Student: The target is a GIN domain-containing protein from the Acinetobacter calcoaceticus/baumannii complex, possibly just one domain of it: MSDLDGTVEHCVLSLRGSGNFDALPLKSNNLEVALSGSGNIFCTAINSAQVQLSGSGNVKVYGKPIHKSQNRTGSGNISFK

The starting binder is an antibody Fv, numbered sequentially along each chain: VH: QVQLQQSGTELMRPGASVKISCKAFGYTFTRYFMNWMKQRPGQGLDWIGYILPARGSTTNNRKFKGKATLTVDRSSSTAYMELSSLTSEDSAVYYCARSGPSGEYFDYWGQGTLVTVSA VL: DIVLTQSPTYLAVSLGQRATISCRASESLLLTTLQLLHWYQQKPGQPPKLLIYRASTLQSGIPARFSGSGSRTDFTLTINPVETDDVATYYCQQARLTPWTFGSGTKLEIK

Predicted starting complex, target first:
């Protein structure tokens, strides 16, 4: 029941730059993500996700959270899968 | 009961590499980020980067790109930082600190590892 | 990178009085509703210790005479009343955008 199956209540990922960050295994009920730049973030939300994207990078949110919000500036993409 | 135990003092020569360990106790290692900080004597703190143990994903401060490499061994709940091509500028105390995923504050710190680089 | 400017660099306060330490960020530390600014205390020979997280939340085990306030770019750590155990260096740290950065520190002394 420990770390392999655990879900955290709240996760915040806030990154600047062009690198990729794979946080898929870190499952959260409520996710907040901010990306400024051209990199990519892969993450998982169970209940809610709020995404801010500035630049040409991409944020991919898995888990089909019920509550979604996004704010995007630039040419990058936010997807909820 | 949460504890981070770092490896001991390192006395090094220029050009060498050193690998510092940080063993985690009392919590689920894969649910928290492991961070590394540098503090030169009498000076403030520099964040080197962090690693997510569940996947090994890292984000490094560009100031330390090529200098510091972060890894983990999940089976022993141990994080590592390797410093390469040591110079006197690398002489400092290095801390590991965990951060929760909800705001990236460092709630538990290791005791620090002193690295001294001298000709 | 987000620059954190602490003031004052050195602070001398009488025992039992209030100490106020400022941290100013070069850009807003607000992410949705979270103020991603944290405060640490460091005594010589010891690692930093978390005092306040997300601007105003007191860490478990920290005395209530420590408090934090502020928003966006302007933040304050308050110690009231100051006790001898509070002689230390204090740092703010932001987690709004990587790389995480620290203020340059404020050294508190009892006068």
């Amino acid at each position: 029941m420990s770390d392999l199956d655990g879900t955290v209540e709240h996760c915040v990922l806030s990154l600047r730059g062009s690198g990729n960050f794979d946080a898929l295994p870190l499952k959260s009920n409520n996710l907040e993500v901010a990306l400024s730049g051209s990199g990519n973030i892969f993450c998982t939300a169970i209940n809610s996700a709020q995404v801010q994207l500035s630049g040409s990078g991409n944020v991919k949110v898995y888990g089909k959270p019920i509550h979604k919000s996004q704010n995007r500036t630039g040419s990058g993409n936010i997807s909820f899968k | 009961q949460v504890q981070l135990q770092q490896s001991g003092t390192e006395l090094m020569r220029p050009g060498a590499s050193v690998k510092i360990s940080c063993k985690a106790f009392g919590y689920t290692f894969t649910r928290y980020f492991m961070n590394w900080m540098k503090q030169r004597p009498g000076q403030g703190l520099d964040w080197i980067g962090y690693i997510l143990p569940a996947r090994g994903s890292t984000t490094n401060n560009r100031k330390f790109k090529g200098k510091a490499t972060l890894t983990v061994d999940r089976s022993s709940s141990t994080a590592y930082m390797e410093l390469s091509s040591l110079t006197s500028e690398d002489s400092a105390v290095y801390y590991c600190a965990r951060s929760g995923p909800s705001g990236e504050y460092f709630d538990y710190w290791g005791q620090g590892t002193l690295v001294t680089v001298s000709a | 990178d987000i620059v954190l400017t602490q003031s004052p660099t050195y602070l001398a306060v009488s025992l039992g009085q209030r100490a106020t330490i400022s941290c100013r960020a070069s850009e807003s530390l607000l992410l949705t509703t979270l103020q991603l600014l944290h405060w640490y205390q460091q005594k010589p020979g010891q690692p930093p210790k978390l005092l306040i997280y997300r601007a105003s939340t007191l860490q478990s085990g920290i005395p209530a005479r420590f408090s934090g306030s502020g928003s966006r770019t302007d933040f304050t750590l308050t110690i009231n009343p100051v006790e001898t155990d509070d002689v230390a260096t204090y740092y703010c740290q932001q987690a709004r955008l990587t790389p995480w950065t620290f203020g340059s520190g404020t050294k508190l002394e009892i006068k």

How does it sit?

Tutor: Across several strands and their neighboring loops. VH Phe33, Tyr50 and Leu52 cover a hydrophobic patch of target Leu13, Phe21, Ala23 and Leu26, while CDR-H3 pairs backbone to backbone with target Val12. In CDR-L3, VL Arg96 and Thr98 hydrogen-bond to target Ser14 and Arg16. Salt bridges join VH Arg55 to target Asp22 and VL Glu27 to target Arg16. All structures and binding outcomes here are computer predictions, not measurements.

Student: With VH Gly103 to Gln and VL Trp100 to Ser, does the binder become less sticky?

Tutor: Yes, it is predicted to be less sticky, with no reliable pose. The glycine only grazes target Val12, and the tryptophan target Ser14. Either might support its loop's shape, but their effects can't be separated.

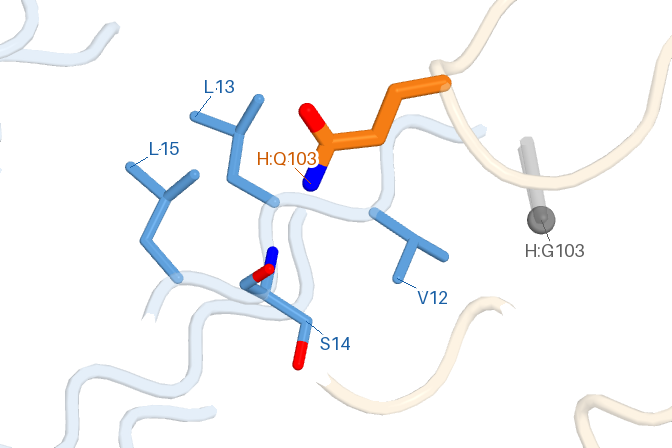
VH Gly103 to Gln, overlaid on the earlier pose near target Val12 to Leu15, with the old side chain gray, the new one orange and target residues blue. Only one of the repeated predictions is pictured each time, with dashes for its possible hydrogen bonds; the text goes by what most predictions agree on, which may be fewer bonds.

Student: Would VH Glu104 to Asp disrupt binding?

Tutor: Yes, predicted binding suffers and the pose becomes uncertain. Aspartate keeps the charge on a shorter side chain, and this CDR-H3 glutamate merely brushes target Val12, so the contacts don't explain the loss.

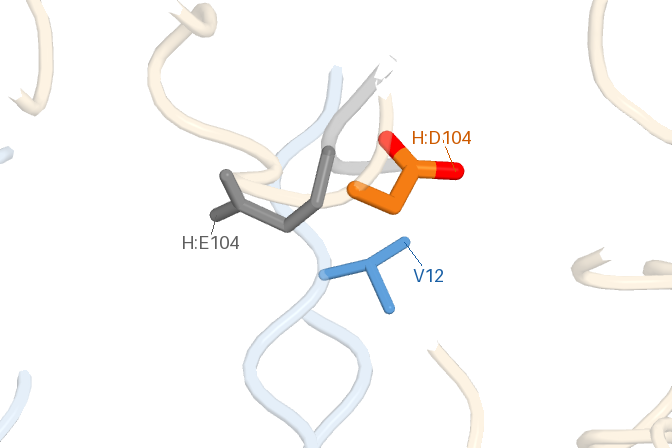
VH Glu104 to Asp beside target Val12.

Student: Would a mutant with VH Ser102 to Gln and VL Leu36 to Glu outcompete the starting design?

Tutor: No, it is expected to lose badly, without settling into a pose. The serine rests against target His10, and the leucine skims target Val12. Glutamine may crowd the site, or glutamate may put a charge in greasy surroundings.

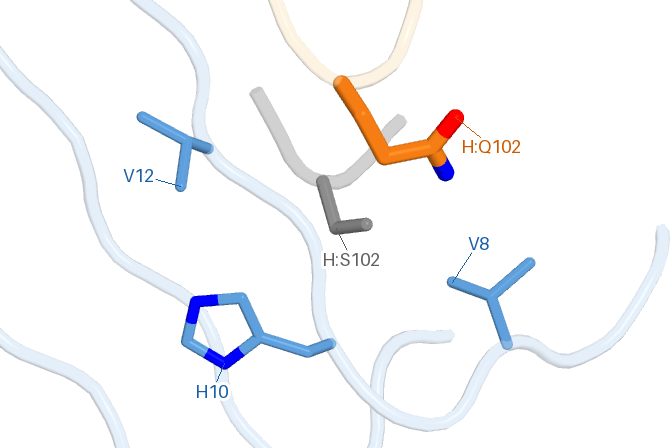
VH Ser102 to Gln near target Val8, His10 and Val12.

Student: Would VL Leu34 to Asn with VL Trp100 to Ser strengthen the grip?

Tutor: No, the modelled grip is far weaker, and its placement unclear. The CDR-L1 leucine lightly touches target His10, Val12 and Glu32. Both mutants lacking VL Trp100 fare poorly, which casts suspicion on that change without isolating it.

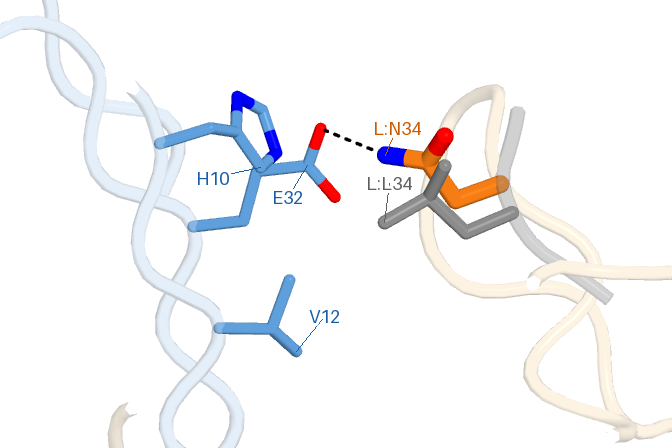
VL Leu34 to Asn near target His10, Val12 and Glu32.

Student: Is VH Thr28 to Ser with VH Leu52 to Gln an upgrade or a downgrade?

Tutor: A large predicted downgrade, with no dependable pose. The threonine has no lasting target contact, whereas the leucine lies against target Ala23 and Leu26. A polar amide on that hydrophobic patch is the likelier cause.

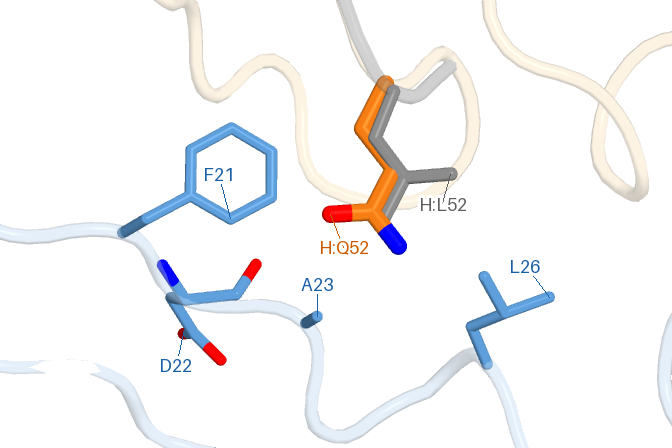
VH Leu52 to Gln, overlaid on the earlier pose near target Phe21, Asp22, Ala23 and Leu26.

Student: Does VL Leu97 to Phe make the binder less sticky?

Tutor: No, it becomes much stickier in the prediction. Leucine reaches only target Arg16, while phenylalanine also covers target Leu15, Ala34 and Ser36. The broad ring probably fills surface left open between neighboring strands. Elsewhere, VH Arg31 gains target Val8 and VL Leu31 gains target Gln52. This is now the best design so far.

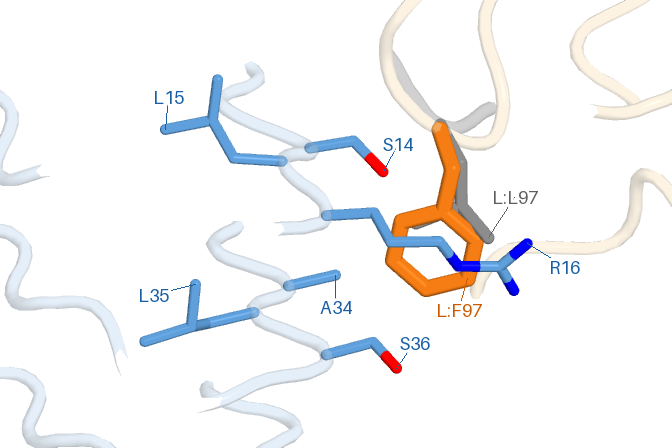
VL Leu97 to Phe against target Ser14 to Arg16 and Ala34 to Ser36.

Student: Would adding VL Leu31 to Ile disrupt binding?

Tutor: Yes, computed binding drops. Isoleucine keeps the leucine's contact with target Ala34 but misses target Gln52, and VL Thr98 slips off target Leu15. Branching closer to the backbone may fit this spot less well.

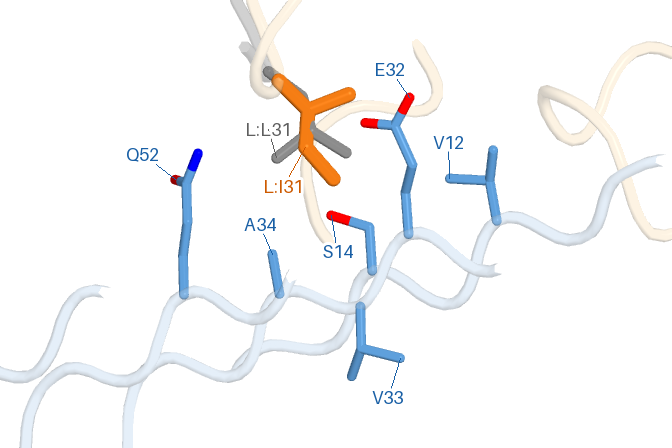
VL Leu31 to Ile near target Glu32, Ala34 and Gln52.

Student: Would VH Phe33 to Tyr with VH Glu104 to Asp outcompete the best design so far?

Tutor: No, it is predicted to lose heavily. Tyrosine keeps the contacts with target Leu13, Phe21 and Leu26, but brings a hydroxyl into a nonpolar site. The aspartate sits closer against target Val12, and new hydrogen bonds form elsewhere, yet packing on target Val8 is lost and VL Phe97 leaves target Leu15. Since the aspartate already hurts alone, tyrosine can't take all the blame.

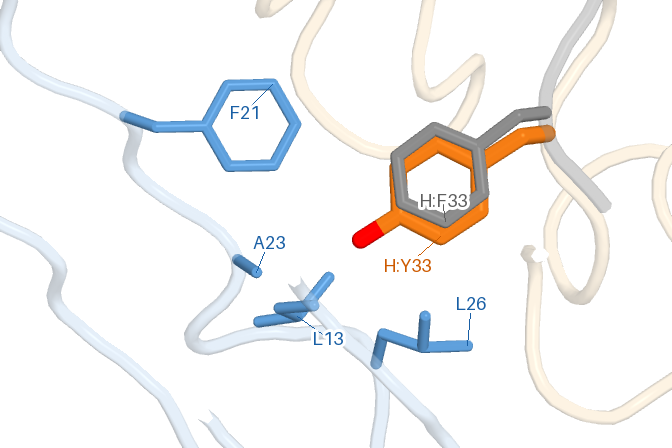
VH Phe33 to Tyr among target Leu13, Phe21, Ala23 and Leu26.

Student: Would VH Ser57 to Arg strengthen the grip?

Tutor: No, the predicted grip weakens sharply, and no convincing pose emerges. This CDR-H2 serine tucks against target Phe21 and hydrogen-bonds to the backbone of target Asp22. Arginine could complement that acid's charge, but is probably too bulky for such close quarters.

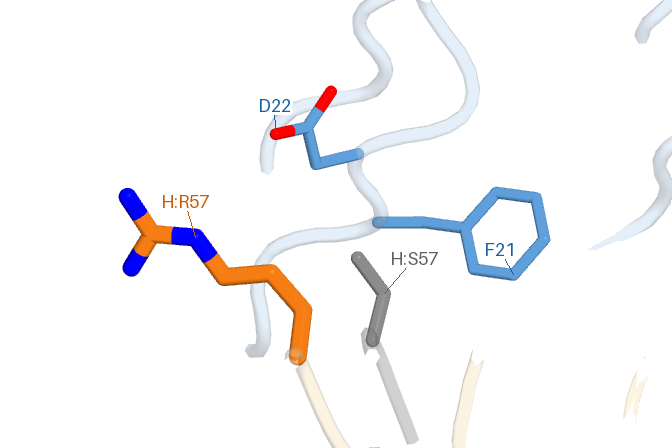
VH Ser57 to Arg beside target Phe21 and Asp22.

Student: Is VH Thr58 to Leu with VL Thr32 to Leu an upgrade or a downgrade?

Tutor: A steep downgrade, by the prediction. VH position 58 hardly reaches target Phe21 either way. VL Leu32 touches target Glu32 and Gln50 but cannot make the threonine's hydrogen bond to that glutamate, plausibly a poor trade on a polar surface. Some packing on target Val8 and Leu15 also goes.

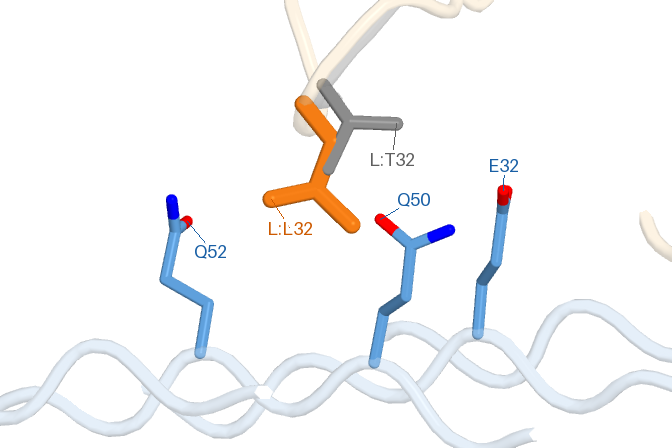
VL Thr32 to Leu near target Glu32, Gln50 and Gln52.

Student: With VH Tyr50 to Glu and VL Ala95 to Tyr, is the binder less sticky?

Tutor: Yes, far less sticky as modelled, with no trustworthy pose. One change swaps a ring lying on target Phe21 for a charge. The other adds bulk where alanine just grazes target Ser14. Either could be responsible.

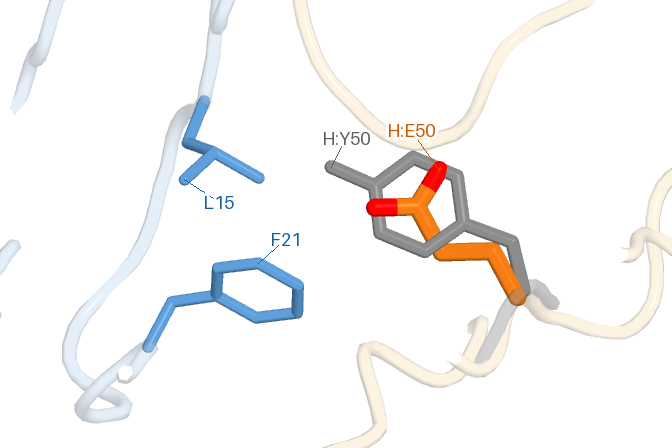
VH Tyr50 to Glu, overlaid on the earlier pose near target Leu15 and Phe21.

Student: Would VH Ser102 to Thr with VL Phe97 to Asp disrupt binding?

Tutor: Yes, severely in the prediction, which leaves the pose unresolved. Aspartate might attract target Arg16, but it presumably can't replace the ring's coverage of target Leu15, Ala34 and Ser36. Threonine may also disturb the serine's backbone bond to target His10.

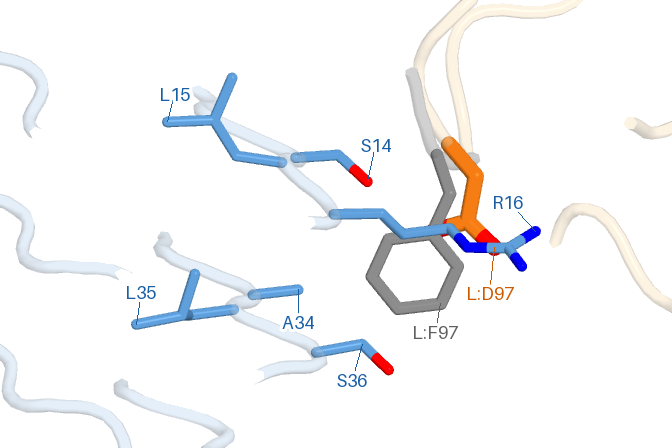
VL Phe97 to Asp near target Leu15, Arg16, Ala34 and Ser36.

Student: Would VH Arg31 to Lys with VL Phe97 to Trp outcompete the best design so far?

Tutor: Yes, it is expected to win. Lysine preserves the salt bridge to target Asp3 and the packing on target Gly6 and Val8. Tryptophan keeps the phenylalanine's contacts and adds target Ser14 and Leu35, though VH Thr59 leaves target Leu15 and VL Leu31 leaves target Gln52. The wider ring is a plausible reason, but isn't tested alone. Both changes carry forward.

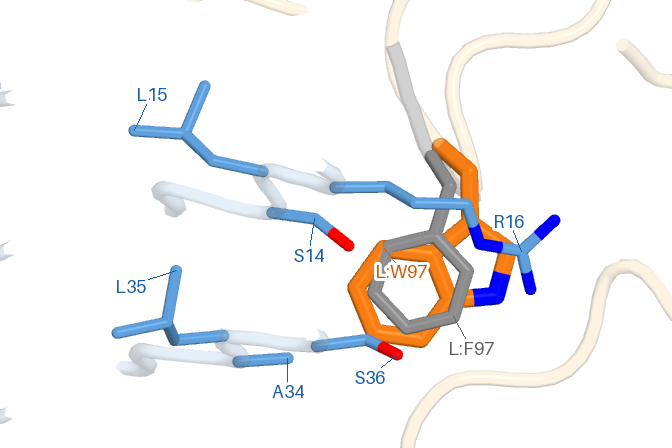
VL Phe97 to Trp against target Ser14 to Arg16 and Ala34 to Ser36.

Student: Would VH Leu52 to Trp with VL Thr98 to Lys strengthen the grip?

Tutor: No, the computed grip is much weaker, and the pose is in doubt. The leucine nestles among target Phe21, Ala23 and Leu26, where tryptophan may not fit. The threonine touches target Leu15 and bonds to the backbone of target Arg16, whose charge could repel lysine.

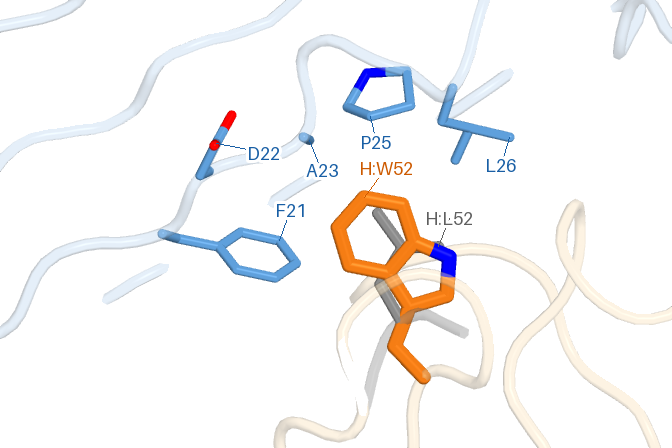
VH Leu52 to Trp near target Phe21, Ala23, Pro25 and Leu26.

Student: Is VH Ser57 to Thr with VH Ser102 to Gly an upgrade or a downgrade?

Tutor: A major predicted downgrade. Threonine keeps the hydrogen bond to target Asp22 but no longer packs against it. With glycine, the backbone bond moves from target His10 to Val12, and VH Pro101 loses target Val8. That suggests CDR-H3 shifts, though either change may contribute.

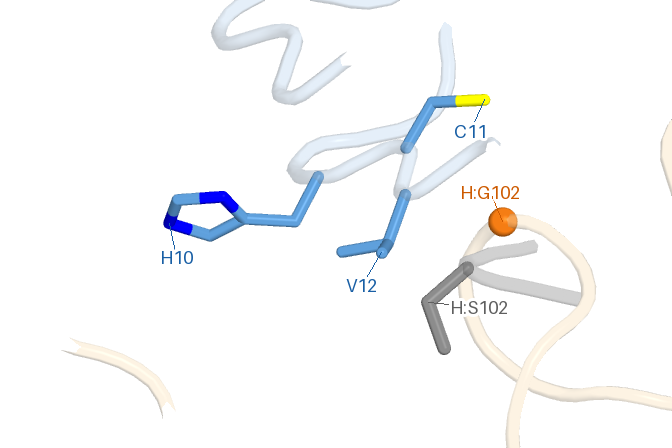
VH Ser102 to Gly beside target His10, Cys11 and Val12.

Student: Do VH Pro101 to Ser and VL Trp97 to Phe make the binder less sticky?

Tutor: Yes, predicted stickiness falls. Serine only skims target Val8, where proline sits firmly, and phenylalanine gives up target Ser14, Ala34 and Leu35. VH Thr59 regains target Leu15 and VL Leu31 gains target Ala34, apparently without compensating. This fits a preference for tryptophan without proving it.

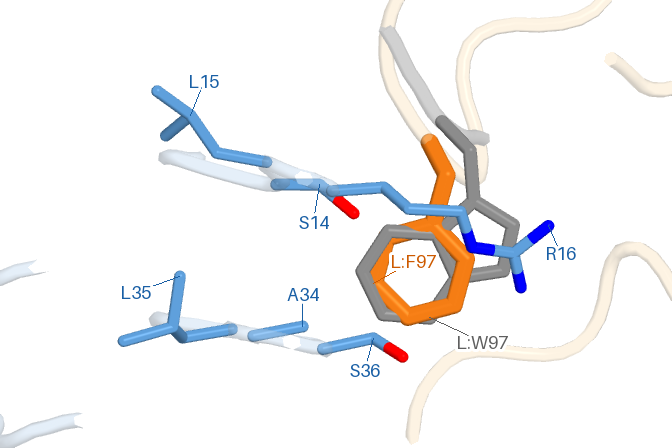
VL Trp97 to Phe against target Ser14 to Arg16 and Ala34 to Ser36.

Student: Would VH Lys31 to Tyr with VH Phe106 to Leu disrupt binding?

Tutor: No, they enhance predicted binding. Tyrosine gives up the salt bridge to target Asp3, but lies along target Leu4, Gly6 and Val8 and hydrogen-bonds to that glycine's backbone. A ring with a polar tip seems to suit this loop. VL Arg96 also gains a bond to target Gln52. VH position 106 makes no stable target contact either way, but could help indirectly. Both changes join the best design so far.

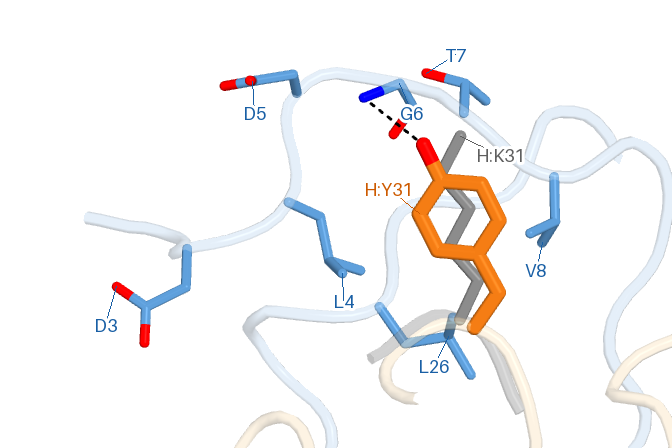
VH Lys31 to Tyr along target Asp3 to Val8.

Student: Would VH Pro101 to Gly with VL Leu34 to Gly outcompete that design?

Tutor: Plausibly not; they look evenly matched in the prediction, so neither change is kept. The proline's packing on target Val8 and Cys11 and its backbone bond to target Val12 go, as does the leucine's contact with target Glu32. New hydrogen bonds, from VL Thr32 to target Gln50 and VL Thr33 to target Glu32, may offset this.

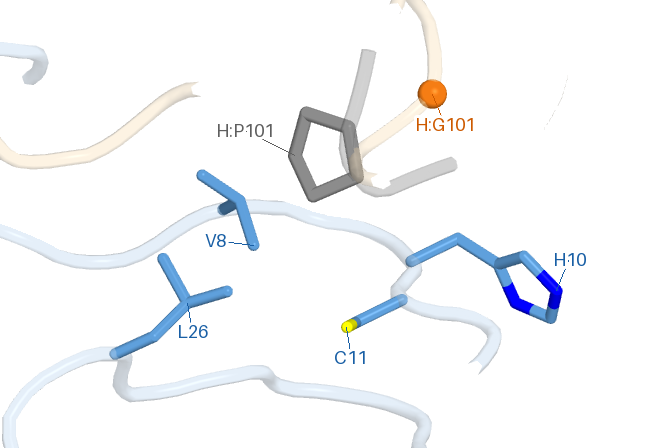
VH Pro101 to Gly near target Val8, His10 and Cys11.

Student: Which design is best overall?

Tutor: The one with VH Tyr31, VH Leu106 and VL Trp97. It is predicted to bind far better than the start, with a confidently modelled interface: VH: QVQLQQSGTELMRPGASVKISCKAFGYTFTYYFMNWMKQRPGQGLDWIGYILPARGSTTNNRKFKGKATLTVDRSSSTAYMELSSLTSEDSAVYYCARSGPSGEYLDYWGQGTLVTVSA VL: DIVLTQSPTYLAVSLGQRATISCRASESLLLTTLQLLHWYQQKPGQPPKLLIYRASTLQSGIPARFSGSGSRTDFTLTINPVETDDVATYYCQQARWTPWTFGSGTKLEIK

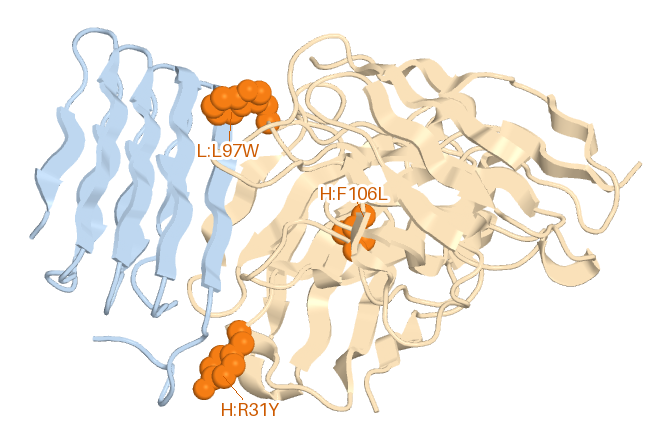
The final complex, with the target pale blue, the binder pale orange and side chains that differ from the start as orange spheres.

Student: So what does this target want from a binder?

Tutor: Most clearly, the predictions favor a large aromatic at VL 97, spanning the strands around target Leu15 and Ala34. They also favor tyrosine at VH 31 along the target's Leu4 to Val8 loop, and VH Phe33, Tyr50 and Leu52 on the hydrophobic patch around target Phe21, though that evidence comes from paired changes.

Around these, they favor small serines at VH 57 and 102, beside the target's backbone, and hydrogen-bonding threonines at VL 32 and 98. The salt bridges from VH Arg55 and VL Glu27 are present in the final design but untested, while VH Pro101 and VL Leu34 appear replaceable together.

The predictions argue against putting charge or extra polarity on the hydrophobic patch, crowding the close contacts, or assuming that a conservative change is harmless: even VL Leu31 to Ile and VH Glu104 to Asp each lower predicted binding.